Side-chain swaps in a nanobody modelled against bacterioferritin

The starting design was a 113-residue nanobody, modelled with its CDR1 and CDR2 loops against helices of an iron-storage protein, bacterioferritin from Planctomycetota. All structures and binding outcomes here are computational estimates, and none was measured.

Target sequence: MATSRNIDVLNQLLMLQRYSLPTYVEGVSPWSRAGDERAAATLAQMVAAQKAMAARIAELIIERDGRIAKGGFPMEFTDLNMLSLEYLVRESIELQRPVIAEIEGCIERLRGDAEARHLAEELLGQEKGHLENLEETTKVLV

Starting nanobody: QVQLVESGGGLVQPGRSLRLSCAASGYDLQFAVVAWYRQAPGKQRELVASIFLTSIIKYADSVKGRFTISRDNGKNTVYLQMNSLKPEDTAVYYCNVPGTDYWGQGTQVTVSS

Predicted complex (target, then binder):
């Protein structure tokens, strides 16, 4: 049975997947026309991968008799006047770097838990791949 | 019942420091975005800093390099270290979980010579 600390680390990883910027704006994706398809596809792929990883992390928490934490409050962005896919891609790149750093710290805190650490290492690879894909998307936009 | 309580405000001279605290009860801050906002008289409330987990941090341009947001999950508390204070930092400071109705009552910071 995992310690309370390891459940907290898994929940922190889960929050990173559930409350990502692309996931938040999924339901309010910028209005897409011809010319936005690559950026929209990159963000959609990110959301799909993050949802799948979130399910795997949640399953591991439950298998260990942990409770799924409640994250931040998902409310409307009434003060955000940005619907541009280009803006979202650029903001996602800026946010992705500290997300990667956070995951690296979580891996170190899971040192005594090989299964959880392996899942976190997979997550790290996934999120690095997302950063690469986002950066490739901005090269086309330039 | 969720409560957020700010403390640590006061009257200080320009160039000095203050540390604000936001302590929560009934809500676990370690899994949420927590933000500091400020409101000066006659002005709109503005974001000062926010923190998600350990290292996902944002600062307003006007406070970058002077203010530091941090958290102590053992105390369920978020801090705002305010260095090199200026008169334009004078405001009531609030902590909040963005997208919720959870706000503290605020703590006054006054920077004046």
């Amino acid at each position: 049975m995992a310690t309370s600390r390891n459940i907290d680390v898994l929940n922190q990883l889960l929050m990173l997947q559930r409350y990502s910027l692309p996931t938040y704006v999924e339901g309010v994706s910028p209005w897409s026309r011809a010319g936005d398809e690559r950026a929209a596809a990159t963000l959609a792929q990110m959301v799909a991968a993050q949802k799948a990883m979130a399910a795997r992390i949640a399953e591991l928490i439950i298998e260990r008799d942990g409770r799924i934490a409640k994250g931040g409050f998902p409310m409307e962005f009434t003060d955000l006047n940005m619907l541009s896919l280009e803006y979202l891609v650029r903001e996602s790149i800026e946010l992705q770097r500290p997300v990667i750093a956070e995951i690296e710290g979580c891996i170190e805190r899971l040192r005594g838990d090989a299964e959880a650490r392996h899942l976190a290492e997979e997550l790290l690879g996934q999120e690095k791949g997302h950063l690469e894909n986002l950066e490739e998307t901005t090269k086309v936009l330039v | 019942q969720v409560q957020l309580v700010e403390s640590g405000g006061g009257l200080v001279q320009p160039g000095r420091s203050l540390r604000l605290s936001c302590a929560a009860s009934g809500y676990d801050l370690q899994f949420a975005v927590v933000a500091w906002y400020r409101q000066a008289p006659g002005k709109q409330r503005e974001l000062v800093a926010s923190i998600f987990l350990t290292s996902i941090i944002k600062y307003a341009d006007s406070v970058k390099g002077r203010f530091t947001i941090s958290r102590d999950n053992g105390k369920n508390t978020v801090y705002l270290q305010m260095n090199s204070l200026k008169p334009e930092d004078t405001a009531v400071y609030y902590c909040n979980v963005p997208g919720t109705d959870y706000w503290g009552q605020g703590t006054q910071v006054t920077v004046s010579s």

Residues are numbered sequentially along each chain, without an antibody scheme. In CDR1, Q30 hydrogen-bonded to the target's Q12, and F31 lay against its D8, N11, Q12 and A69. In CDR2, F52 and L53 covered the target's M15 and L16, T54 and S55 hydrogen-bonded to its E102, and I56 rested on its P98 and V99. Every swap below was made in the nanobody, on the best design so far.

Round 1 tried A32H+F52V. A32 in CDR1 had no lasting target contact, while F52 rested on the target's M15. The pair was predicted to weaken binding greatly. The variant could not be placed with confidence. Valine may be too short to cover the methionine, though the bulkier histidine could also be responsible.

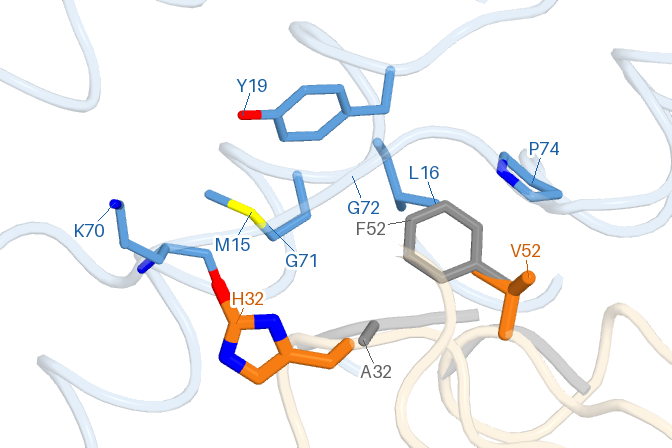
A32H+F52V near the target's M15, L16 and Y19, with old side chains gray, new ones orange and target residues blue. Only one of the repeated predictions is pictured each time, with dashes for its possible hydrogen bonds; the text goes by what most predictions agree on, which may be fewer bonds.

Round 2 made Q30D, replacing the hydrogen-bond partner of the target's Q12. This was expected to be a much weaker binder. No reliable pose emerged, plausibly because aspartate is shorter and brings negative charge near the target's D8.

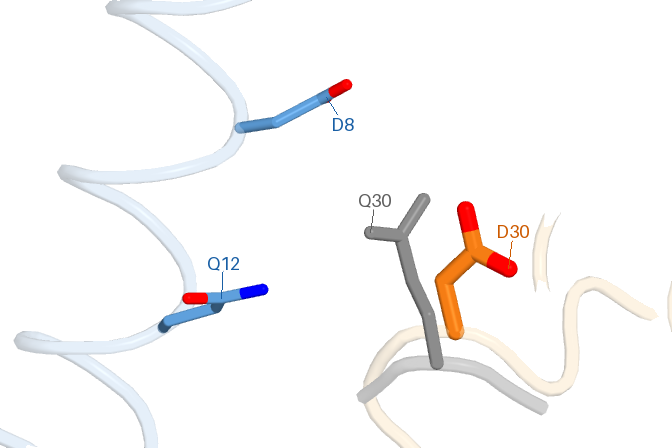
Q30D beside the target's D8 and Q12.

In round 3, F31M+G99V changed the ring lying on the target's D8, N11, Q12 and A69, and a CDR3 glycine that grazed its F73 and M75. The variant underperformed badly in silico. Its placement was uncertain, and either the loss of the flat ring or a less flexible CDR3 could explain the result.

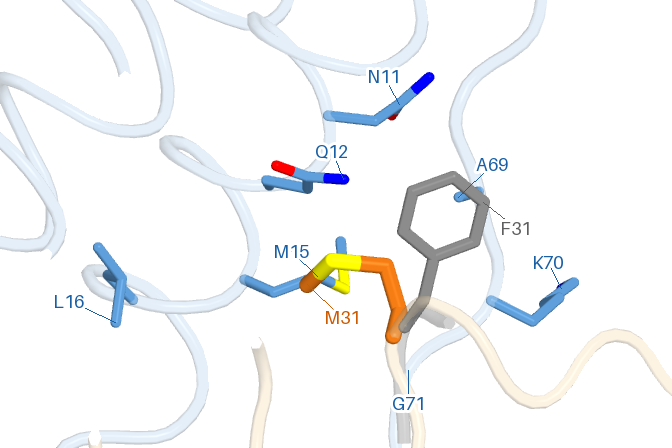
F31M, overlaid on the earlier pose, near the target's N11, Q12 and A69.

Round 4 tested F52H alone, at the contact with the target's M15. It was computed to be strongly unfavorable. With no trustworthy pose, the reason is only an inference: methionine probably prefers a large nonpolar ring to a smaller, polar one.

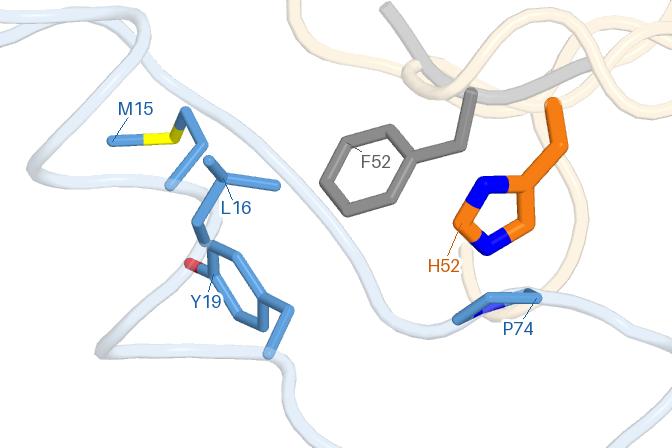
F52H with the target's M15, L16 and Y19.

Round 5 made F31N, removing the ring from the target's D8, N11, Q12 and A69. The modelled interface deteriorated sharply. No dependable pose remained. Although most of these neighbors are polar, they seem to need a broad packing surface more than another hydrogen-bonding group.

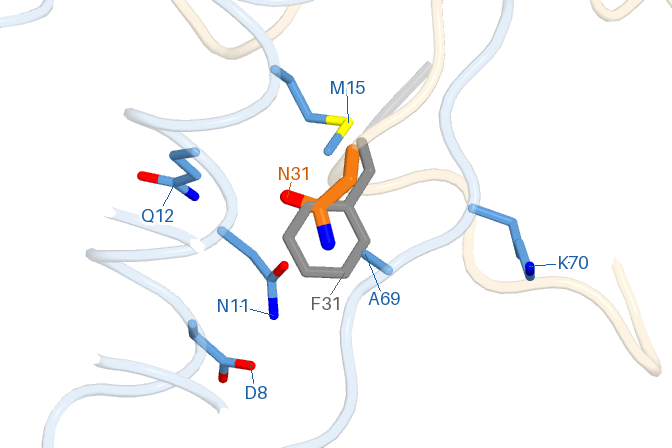
F31N among the target's D8, N11, Q12 and A69.

Round 6 combined Y27Q+F31L. Y27 in CDR1 only brushed the target's G71, and F31 occupied the patch around Q12. Predicted binding weakened greatly, and the pose was again unresolved. Greasiness alone may not substitute for the ring's shape, although Y27Q could have contributed.

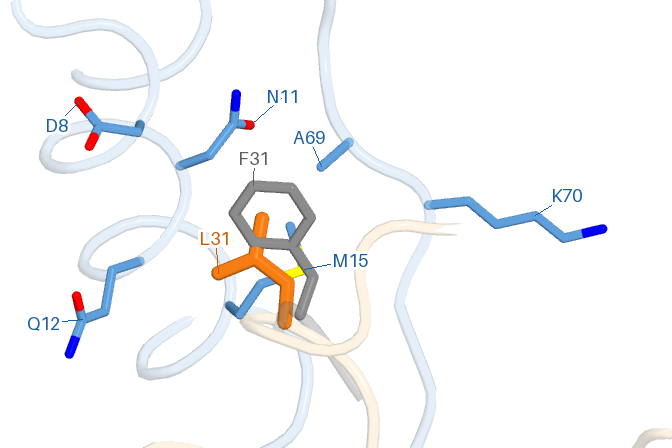
F31L near the target's D8, N11, Q12 and A69.

Round 7 turned to CDR2 with L53Y+S55N. L53 had sat against the target's Q12, L16 and E102, and S55 had hydrogen-bonded to E102. The result was expected to be a far weaker binder. It had no credible pose. Tyrosine may crowd the leucine's space, but the two effects cannot be separated.

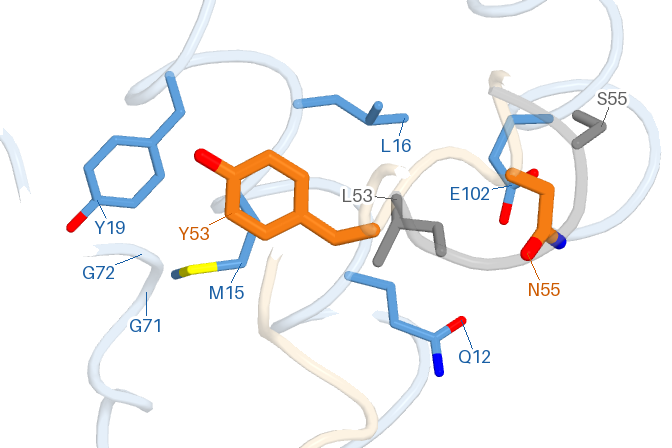
L53Y+S55N, overlaid on the earlier pose, near the target's Q12, L16 and E102.

Round 8 tried Q30K+T100I. Q30 was hydrogen-bonded to the target's Q12, while T100 in CDR3 had no regular partner. The pair was predicted to strengthen binding and was carried forward. K30 lay along the target's D8, formed a salt bridge with it, and hydrogen-bonded to Q12 through its backbone. I100 stayed clear of the target, while framework L47 gained contact with the target's E76. Charge pairing is a likely reason and fits the aspartate result, though the lysine was not tested alone.

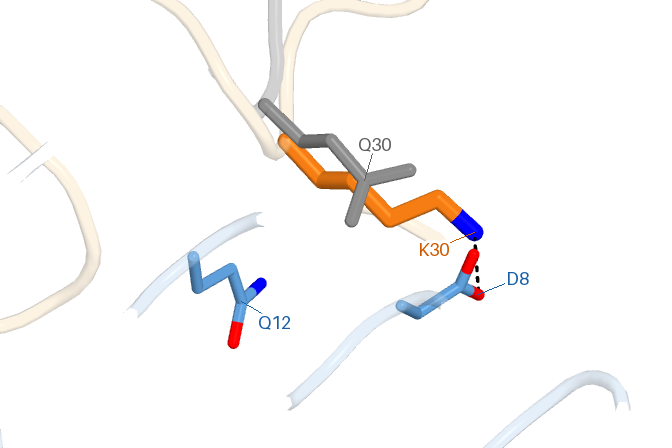
Q30K with the target's D8 and Q12.

In round 9, S55G+I56V trimmed the serine bonded to the target's E102 and the isoleucine touching its P98, V99 and E102. This was computed to be highly unfavorable. The model could not settle on a pose. Shorter side chains may have left this helix poorly covered, and glycine may have loosened CDR2.

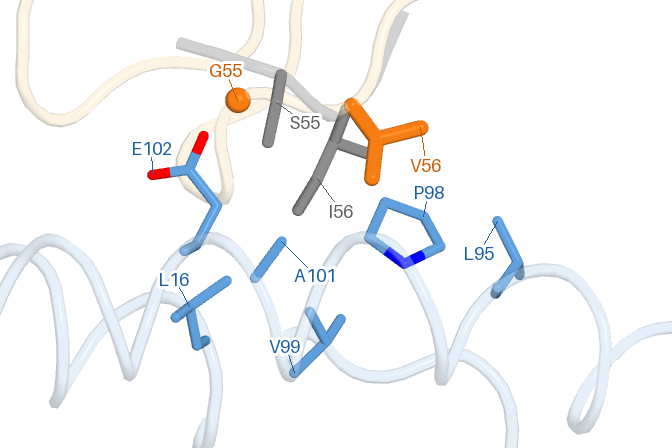
S55G+I56V, overlaid on the earlier pose, beside the target's P98, V99 and E102.

Round 10 made K30E+F31W, replacing the salt-bridge partner of the target's D8 and the phenylalanine on the adjoining patch. The variant fell far behind the best design so far in silico. Its position on the target was unclear. Glutamate would be expected to repel D8, so the result cannot show whether tryptophan alone would fit.

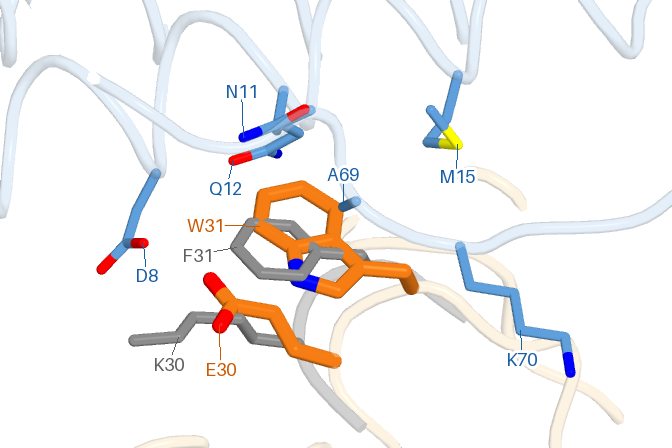
K30E+F31W near the target's D8, N11 and Q12.

Round 11 tested P98D in the nanobody's CDR3, where the proline had leaned on the target's M75. The modelled interface improved greatly, and the swap was kept. D98 lay against the target's G71 and G72 and hydrogen-bonded to the G72 backbone. The nanobody's G99 gained a backbone-to-backbone hydrogen bond with the target's F73, while Y27 lost a bond to the target's K70 backbone. Glycines leave the main chain exposed, which probably suits a short hydrogen-bond acceptor. Removing proline may also have let CDR3 adjust to this loop.

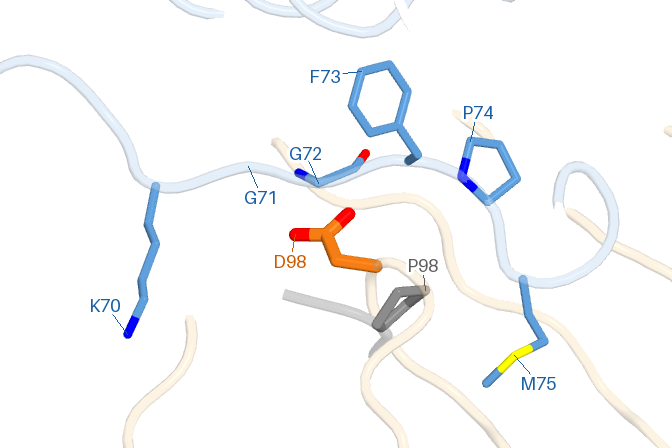
P98D along the target's G71, G72, F73 and M75.

Round 12 tried Y27W+D98E. Y27 rested on the target's K70, and D98 held the G72 backbone. The pair was predicted to weaken binding severely. W27 still touched K70, but E98 lay on the target's G72, F73 and M75 without the hydrogen bond. The bonds from G99 to the target's F73 and from K30 to its Q12 vanished, as did the contact of F52 with its L16, though framework K58 reached its E76. The longer acid may have disturbed the fit, with the tryptophan's share unknown.

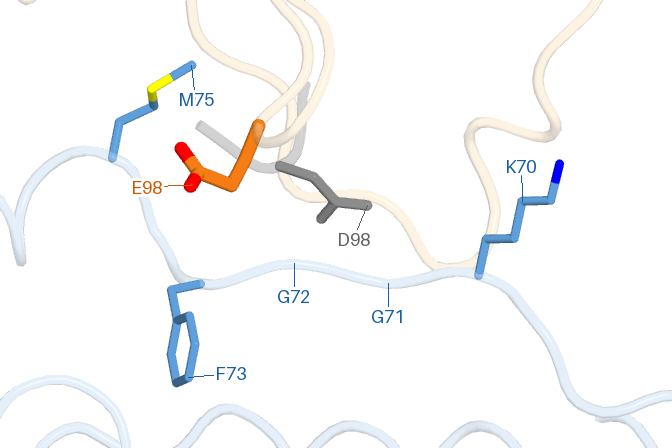
D98E beside the target's G72, F73 and M75.

In round 13, F31T+F52P replaced both the ring near the target's Q12 and the ring on its M15 and L16. A much weaker binder was expected from this variant. No convincing pose was found, consistent with a need for broad packing surfaces at these positions.

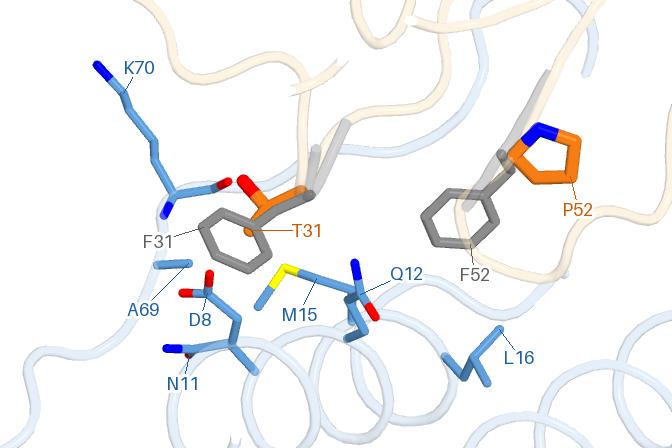
F31T+F52P, overlaid on the earlier pose, near the target's Q12, M15 and L16.

Round 14 made L53P, at the leucine between the target's Q12, L16 and E102. The swap was computed to be very unfavorable. The pose became unreliable. Proline has less reach and restricts the backbone, so it may have lost packing and distorted CDR2.

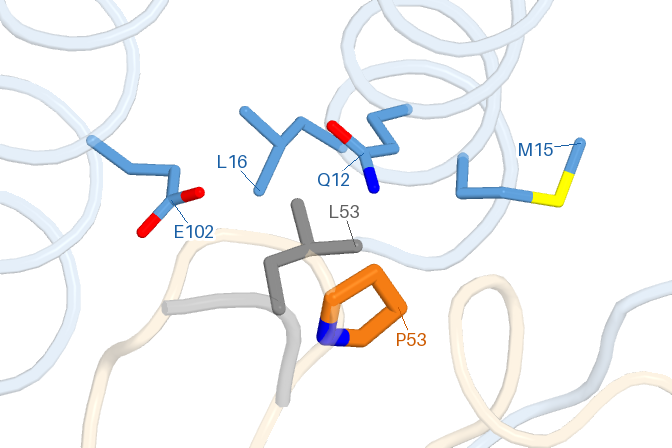
L53P with the target's Q12, L16 and E102.

Round 15 combined V33H+S55H. V33 in CDR1 touched the target's P74, and S55 hydrogen-bonded to its E102. This variant outperformed the best design so far in silico and replaced it. H33 kept the P74 contact and added a hydrogen bond to the target's G72 backbone. H55 lay against the target's A101 and E102 and retained the backbone bond to E102, although the side-chain bonds from positions 54 and 55 were lost. Histidine's ability both to pack and to hydrogen-bond may explain the gain, which cannot be assigned to either swap.

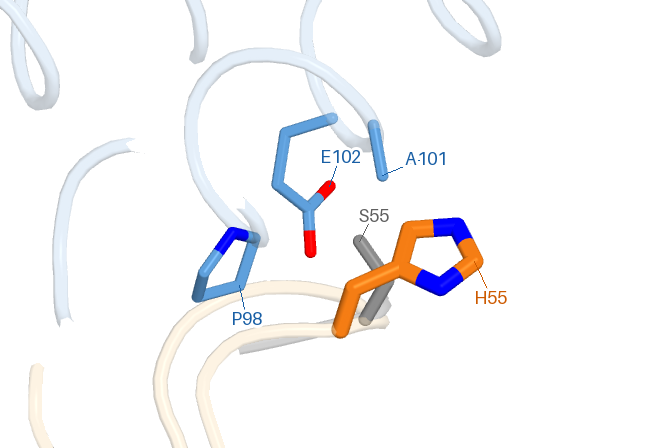
S55H beside the target's P98, A101 and E102.

Round 16 tried H33L+D98E, changing both residues bonded to the target's G72 backbone. The modelled interface deteriorated steeply. L33 kept only the contact with P74, and E98 moved to the target's P74 and M75, bonding to the M75 backbone. Framework Y37 lost its hold on the target's M75 and E76, and S50 lost its bond to E76. A new salt bridge from K58 to E76 and a hydrogen bond from H55 to E102 did not compensate. Anchoring at G72 appears to matter more than these replacements.

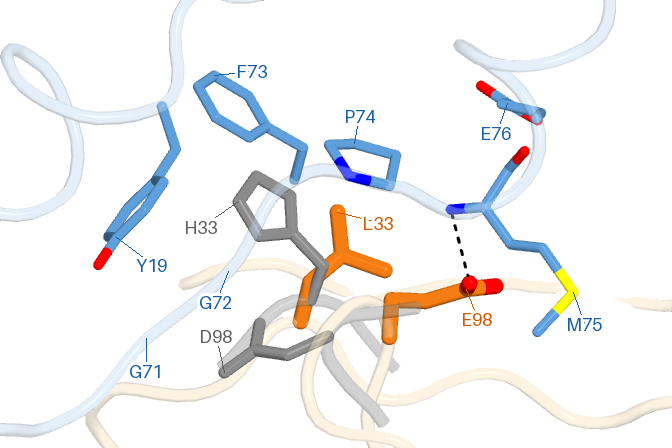
H33L+D98E along the target's G72, P74, M75 and E76.

Round 17 made L53R+T54D. L53 was nestled against the target's Q12, L16 and E102, and the T54 backbone bonded to E102. Binding was predicted to weaken greatly. R53 formed a salt bridge with E102 but left L16, and D54 had no stable contact. H55 lost its A101 contact and its backbone bond to E102, and K30 lost its bond to Q12. The salt bridge apparently could not offset the lost packing and backbone bonds, and D54 may have been repelled by E102.

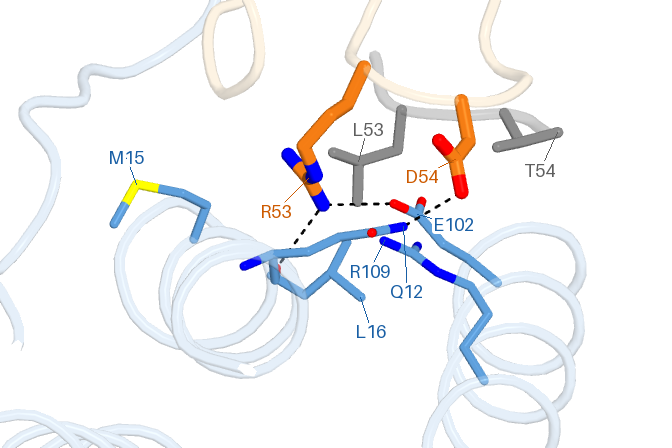
L53R+T54D near the target's Q12, L16 and E102.

Round 18 tested S50D+H55Y. S50 in CDR2 hydrogen-bonded to the target's E76, while H55 sat on its A101 and E102. The variant underperformed in silico, though less drastically than the earlier setbacks. D50 put a negative charge next to E76. Y55 shifted to the target's P98, and I56 lost contact with the target's P98 and V99, while T54 regained a bond to E102. Charge repulsion and displacement of the isoleucine are both plausible causes.

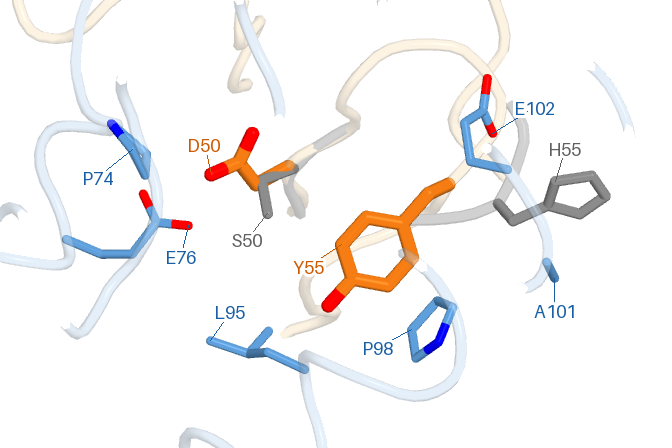
S50D+H55Y with the target's E76, P98, A101 and E102.

The best design overall came from round 15 and carried Q30K+V33H+S55H+P98D+T100I. It had a confidently modelled interface and was expected to be a much stronger binder than the starting design.

Final nanobody: QVQLVESGGGLVQPGRSLRLSCAASGYDLKFAHVAWYRQAPGKQRELVASIFLTHIIKYADSVKGRFTISRDNGKNTVYLQMNSLKPEDTAVYYCNVDGIDYWGQGTQVTVSS

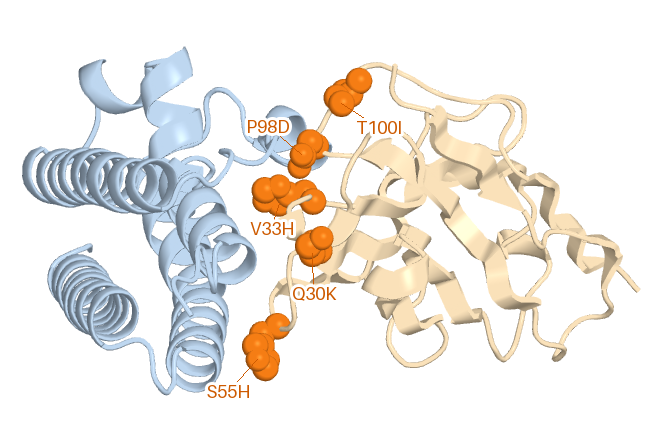
The final complex, with the target pale blue, the nanobody pale orange and the changed side chains as orange spheres.

Against the target's helix from D8 to L16, the predictions favor a positive side chain at nanobody position 30, phenylalanine at 31 and 52, and leucine at 53. At the target's loop from G71 to P74, they favor side chains that bond to exposed backbone: aspartate at 98, the one gain traced to a single swap, and histidine at 33. At the target's helix from P98 to E102, they favor backbone hydrogen bonds from T54 and H55, with I56 providing nonpolar cover. Framework Y37, L47 and W103, together with S50 and N96, complete the modelled interface around the target's M75 and E76.

The predictions argue against acids facing the target's D8, E76 or E102, smaller or polar replacements for the phenylalanines, proline at nanobody position 53, and glutamate at 98, though much of this evidence came from paired swaps. New salt bridges did not rescue variants that gave up packing and backbone hydrogen bonds.